A nanobody against a cyanobacterial ABC transporter

The site is chemically mixed. A helix offers small polar side chains, a histidine and both kinds of charge, while the neighbouring strand and loops combine hydrophobic residues with glutamates. A binder must cover the nonpolar parts without leaving buried polar groups unpartnered.

The target, an ABC transporter sequence that may represent a single domain: MVKDSQVTITRIRMRIPKTLQREPVISTLVSEYGLRVTITAALLGVNGKEDGWFDLHLQGNQNQLDRGIHYLTSLNIEVWLEGESEGIV

The starting nanobody: DVQLQASGGGSVQAGGSLRLSCVASQNPFSFYFMGWYRQVPGSQRERVALITRVGTVYAGSVEGRFTISRDNAKNSIYLQMNNLKPEDSAVYYCRALRRGSYWGQGTQVTVSS

Computed backbone of the complex, before any changes:
Amino acid sequence: MVKDSQVTITRIRMRIPKTLQREPVISTLVSEYGLRVTITAALLGVNGKEDGWFDLHLQGNQNQLDRGIHYLTSLNIEVWLEGESEGIV
Amino acid sequence: DVQLQASGGGSVQAGGSLRLSCVASQNPFSFYFMGWYRQVPGSQRERVALITRVGTVYAGSVEGRFTISRDNAKNSIYLQMNNLKPEDSAVYYCRALRRGSYWGQGTQVTVSS
């Protein structure tokens, strides 16, 4: 609950269900939640019949991260935190 | 370290209610979310309900019947389960997300018809 205004880099893994292939999830994290997003790994099915797996670096302050993670969970996207660090990579 | 203790499971007839509790070793607001998952043998663990710093999220199958809540003074979250159905039978797990994912021990819910 500290560092509300500090920018951090949060590493997440997310699984986007195949039923959400039409949802602009990553672009929404940027455009609506103000996060700077780096895709560090991605695994997608060839025919679009499998879940998508993404490793992301999310850069933002705590409020941006809280709202972004809530958005992901509201879509039933499974989220794992892989680590956090301060500053920009 | 984060420690989570889940309780409140039991056996109930269809249409009945149960209330699950999960006590955390830290204030629930220190987590991005806390919540409940459930698992039947041979299946993957599924999300039931989450509470974040900004709101709540429910699986469609339980919306309107289950209510997640938080009591920061008791470092606890709760799952009020109403109008229980046999398909709600499962082991229920409490989860918290911060610098990792932390899980409580399971508590069995059994709904008989």

Numbering runs sequentially along each chain and follows no antibody scheme. Nothing here is measured in a laboratory: every structure and every outcome is computed. Mutations are always in the binder, and each variant is built on and compared with the current lead, initially the starting nanobody.

1. The V54I/S101D variant seems, by prediction, to bind more strongly than the starting design. In CDR2, V54 rests against target H70, and the longer isoleucine also reaches D66 and R67, plausibly covering more helix. In CDR3, S101 has no steady contact and aspartate only brushes target W80. Framework Y37 also settles against target E78. Neither mutation can take sole credit, and both are carried forward.

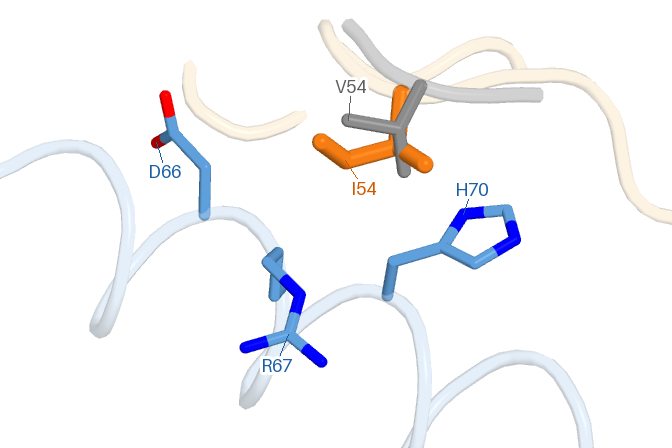
V54I beside target D66, R67 and H70, with the old side chain gray, the new one orange and target residues blue. The close-ups each come from a single predicted structure, whose polar contacts are dashed; the text follows the consensus of the predictions, so the two can differ.

2. Should V57H be adopted, the target is expected to be held far more weakly. V57 in CDR2 lies against target T73 and S74, whereas the histidine variant cannot be placed reliably. A larger, polar ring presumably fits poorly where a compact nonpolar group meets the helix. Valine stays.

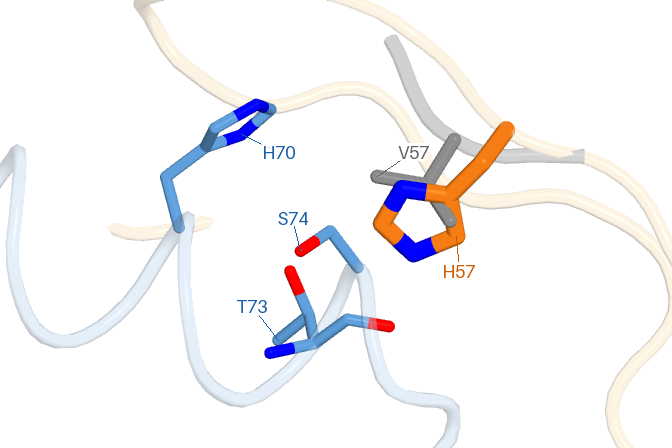
V57H with target H70, T73 and S74.

3. On this prediction, F33H would make binding much weaker. F33 in CDR1 sits against target T73, but histidine merely grazes I69 and T73, and binder Y32 loses its packing against E84. New polar links, from binder R47 to N76 and binder R99 to E84, do not compensate. The smaller, more polar ring probably covers this patch less well, and F33 is kept.

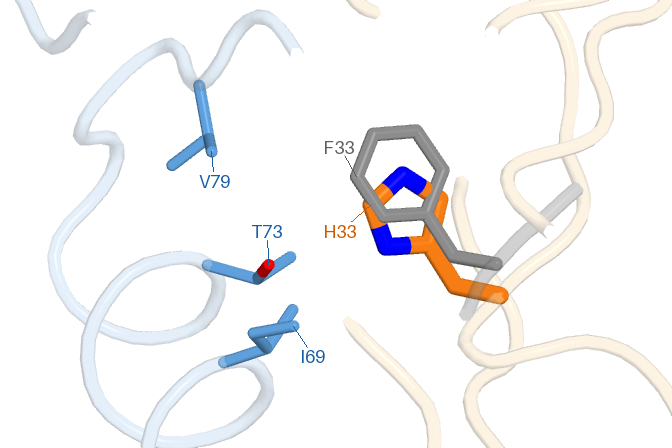
F33H with target I69, T73 and V79.

4. The G55P/R95K/L97V variant probably binds far less strongly, and the model finds no dependable arrangement for it. In the current lead, G55 in CDR2 skims target H70. In CDR3, R95 forms a salt bridge with target E78 and a hydrogen bond to the V79 backbone, while L97 lies on W80 and L81. Lysine may not manage both of arginine's jobs, valine is shorter, and proline constrains the loop, so any could be responsible. None is kept.

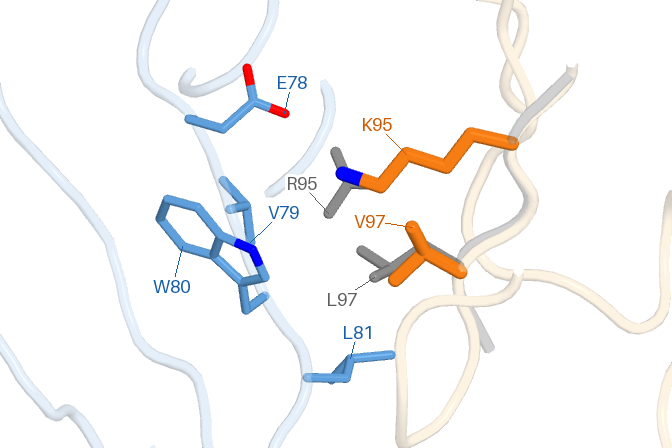
R95K and L97V laid onto the earlier pose, with target E78, V79, W80 and L81.

5. If we introduce F33W/V57T/D101Q, the prediction is much looser binding, with no trustworthy complex to inspect. Tryptophan adds bulk where F33 meets target T73, threonine puts a hydroxyl into V57's contact with T73 and S74, and glutamine replaces an aspartate at the edge of W80. Their effects cannot be separated, and the current lead stands.

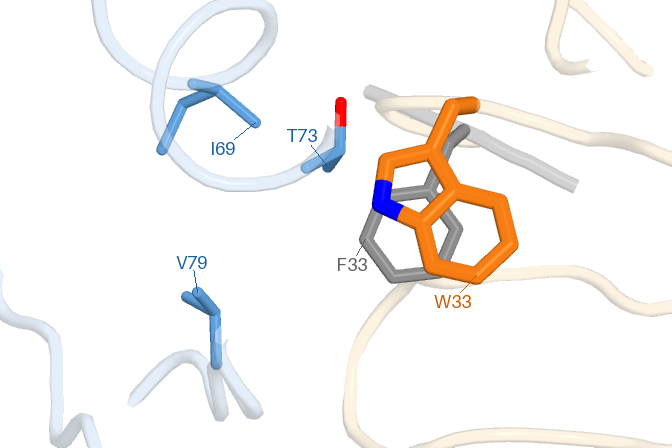
F33W with target I69, T73 and V79.

6. It seems from the model that the D101Y variant binds far less strongly than the current lead. D101 has only a glancing contact with target W80, yet tyrosine leaves the binding mode uncertain. That small contact does not explain so large a loss. Aspartate is retained.

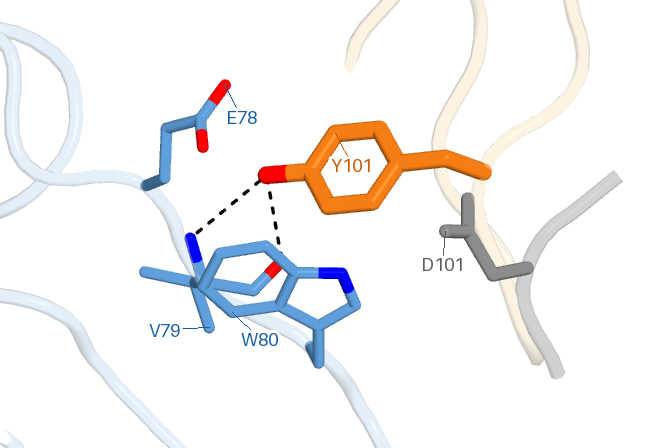
D101Y with target E78, V79 and W80.

7. Should F29S be adopted, the target is predicted to be held more tightly. F29 in CDR1 touches target M1 in the starting design, but has no steady contact in the current lead, and serine has none either. The contacts offer no explanation, though an indirect effect on the loop is possible. F29S joins the current lead.

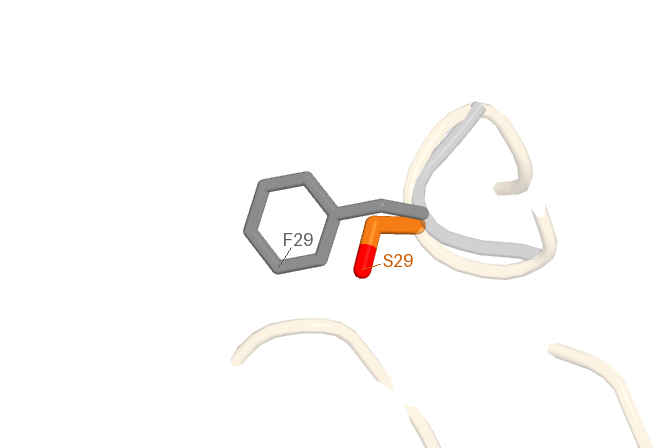
F29S, with no target residue close enough to be drawn.

8. On this prediction, Y32L/R98G/R99N would make binding stronger. Y32 in CDR1 hydrogen-bonds to target T10 and E84 and lies against L65, I69 and E84, whereas leucine keeps only the hydrophobic contact with L65. CDR3 positions 98 and 99 remain at the fringe of L81. Elsewhere, binder L97 gains V79 and R47 gains N76, although D101 now lies near the like-charged target E86. The loops may seat better with smaller side chains, and Y32's hydrogen bonds appear dispensable in this combination. All three mutations are carried forward.

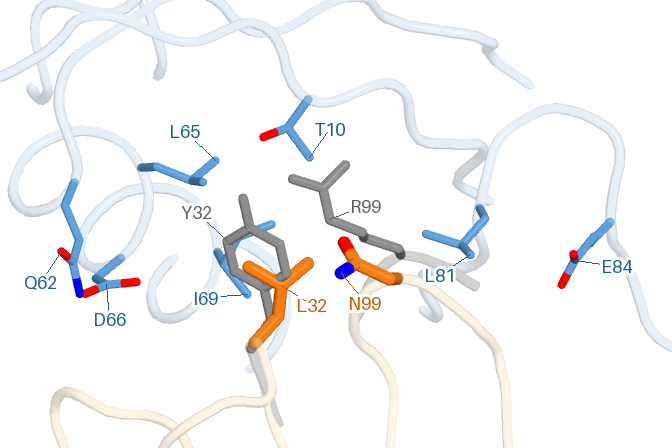
Y32L and R99N with target residues including T10, L65, I69, L81 and E84.

9. The F33S/T56P/D101Y variant probably binds far less strongly in the model. Serine gives up F33's contact with target T73, while position 56 in CDR2 stays marginal to H70. Y101 looks attractive, trading aspartate's proximity to E84 and E86 for a hydrogen bond to E78 and packing against E78 and W80. However, binder R95 loses its bond to the V79 backbone, so the new contacts may come at the expense of an established one. The variant is set aside.

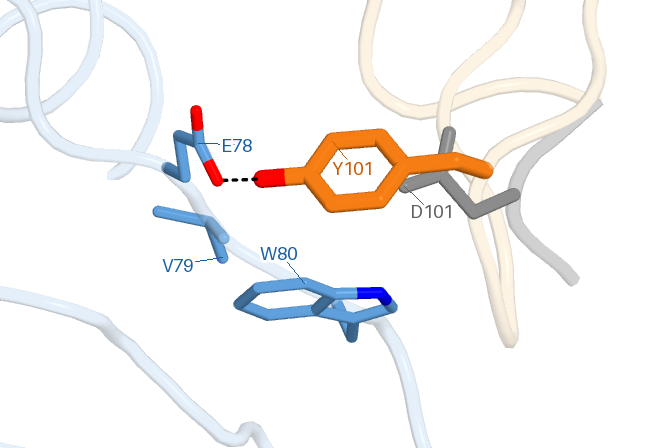
D101Y with target E78, V79 and W80, the old binder laid onto the new pose.

10. If we introduce I54V/G98R, we should see looser binding in the computed complex. Both mutations restore starting residues. Valine keeps target D66 and H70 but loses R67, residue 98 still only brushes L81, and binder R47 loses its packing against N76. This fits a benefit from isoleucine's reach without isolating it. I54 and G98 stay.

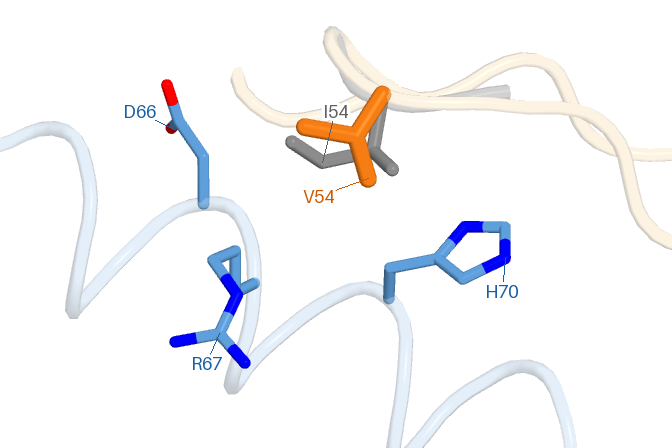
I54V with target D66, R67 and H70.

11. The R53T/L97W variant seems, as modelled, to bind far less strongly, and its position on the target is unresolved. Threonine cannot reproduce the salt bridge from R53 in CDR2 to target D66. Tryptophan may be too large where leucine fits against V79, W80 and L81. Either could account for the loss, and neither is kept.

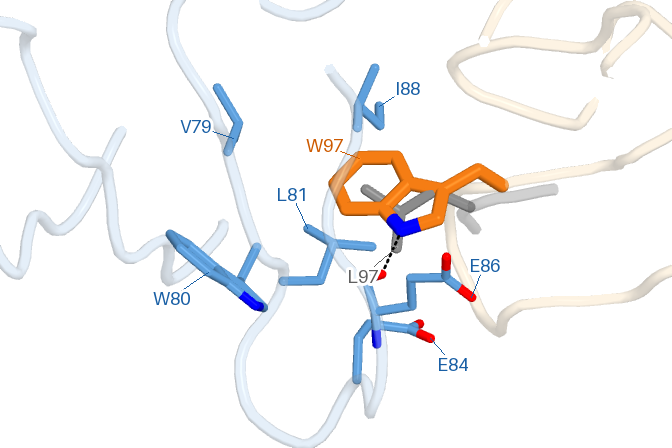
L97W with target residues including V79, W80 and L81.

12. Should F33L/G55Y/R95F be adopted, we expect the target to be held far more weakly. No reliable complex emerges. Leucine removes the ring against target T73, tyrosine adds bulk near H70, and phenylalanine can supply neither R95's charge for E78 nor its hydrogen bond to V79. That last loss is chemically the clearest, but is not tested alone. The current lead is unchanged.

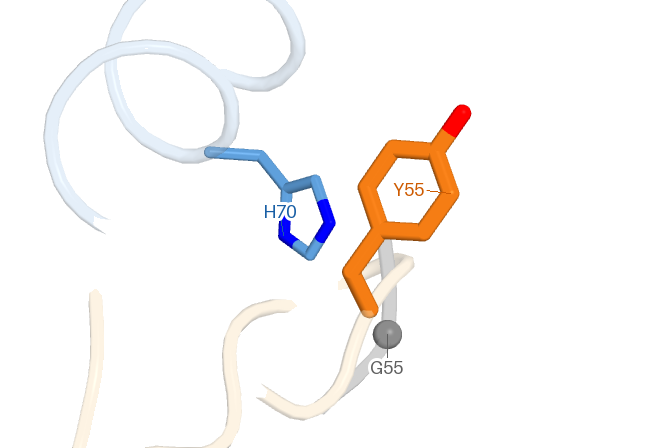
G55Y laid onto the earlier pose, with target H70.

13. On this prediction, L32N/T52K/D101T would make binding much weaker, leaving no credible docking. Asparagine puts a polar group against target L65, and a long, charged lysine replaces T52 of CDR2, which touches and hydrogen-bonds to H70. Removing D101's charge from near E84 and E86 might be expected to help, but does not rescue the combination. All three are dropped.

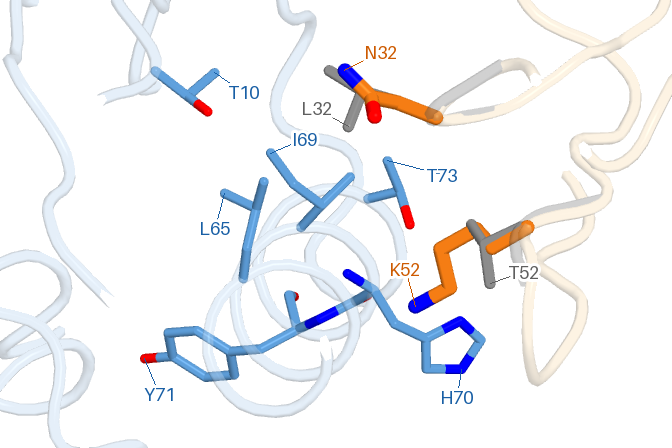
L32N and T52K laid onto the earlier pose, with target residues including L65, I69, H70 and T73.

14. The L97I/N99M variant probably binds far less strongly, according to the model. Isoleucine retains target W80 but loses V79 and L81, while methionine extends asparagine's slight contact to cover L81, G83 and E84. Despite further gains elsewhere, target E78 loses its contacts with framework Y37 and its salt bridge with R47. Disturbing that polar cluster likely outweighs the added packing. Neither mutation is retained.

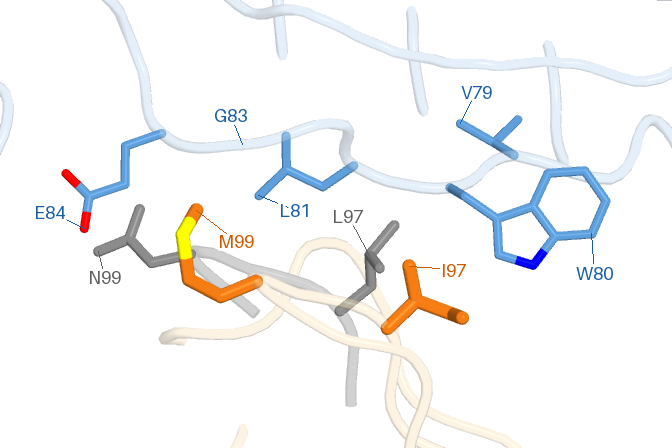
L97I and N99M with target V79, W80, L81, G83 and E84.

15. If we introduce T52V/G55V/T56I, much looser binding is predicted, with no well-defined placement. Valine matches T52's shape but lacks the hydroxyl for hydrogen bonding to target H70. The other mutations add branched bulk at positions that only skim H70, possibly straining CDR2. The cause remains unassigned, and the current lead stands.

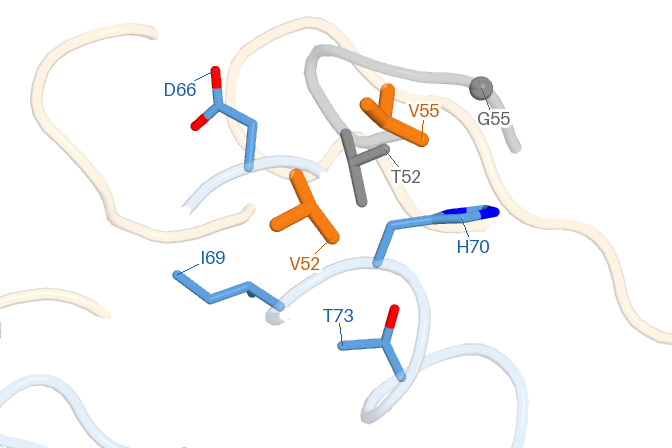
T52V and G55V with target D66, I69, H70 and T73.

16. It seems that the F33Y/I54M/T56I variant, as computed, binds far less strongly than the current lead. Tyrosine keeps target T73 and adds I69 and a hydrogen bond to the V79 backbone. Methionine touches D66, R67 and H70 just as isoleucine does, and position 56 remains peripheral. These contacts do not explain the loss, and the variant is not adopted.

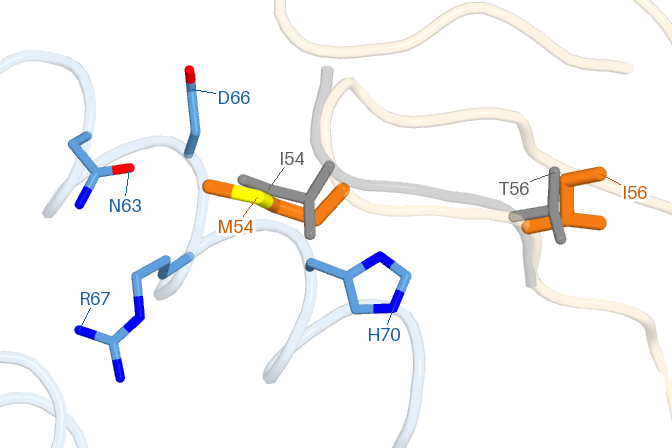
I54M and T56I with target N63, D66, R67 and H70.

The best design overall is variant 8, carrying F29S/Y32L/V54I/R98G/R99N/S101D. It has a confidently modelled interface and is predicted to bind far more strongly than the start.

Its sequence: DVQLQASGGGSVQAGGSLRLSCVASQNPSSFLFMGWYRQVPGSQRERVALITRIGTVYAGSVEGRFTISRDNAKNSIYLQMNNLKPEDSAVYYCRALGNGDYWGQGTQVTVSS

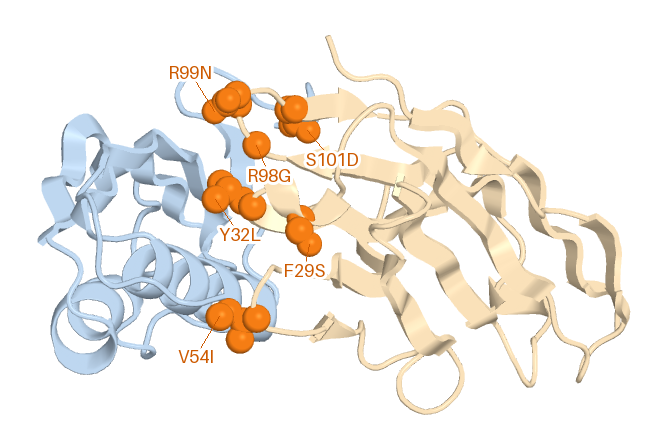
The final complex, with the target pale blue, the binder pale orange and side chains that differ from the start as orange spheres.

Along the target helix, the predictions favor closely fitted nonpolar side chains: binder L32 on L65, F33 and L50 on T73, I54 across D66, R67 and H70, and V57 on T73 and S74. Beside them, the binder supplies a small hydroxyl, T52, for H70 and a positive charge, R53, for D66.

Along the strand and loops, they favor surrounding target E78 with binder Y37, R47 and R95, whose arginines also bond to the target backbone, and laying L97 across V79, W80 and L81. Framework Q44 and W103 complete the edge at target I88 and E86. Smaller residues at binder positions 29, 98 and 99 accompany the gains, though only S29 is tested alone.

The clearest things to avoid, on these predictions, are histidine at binder positions 33 or 57 and tyrosine at 101. Combinations that remove a salt bridge or enlarge G55 also fare badly, although individual blame is uncertain. Extra contacts are no guarantee of improvement, particularly when they disturb the network around target E78 and V79.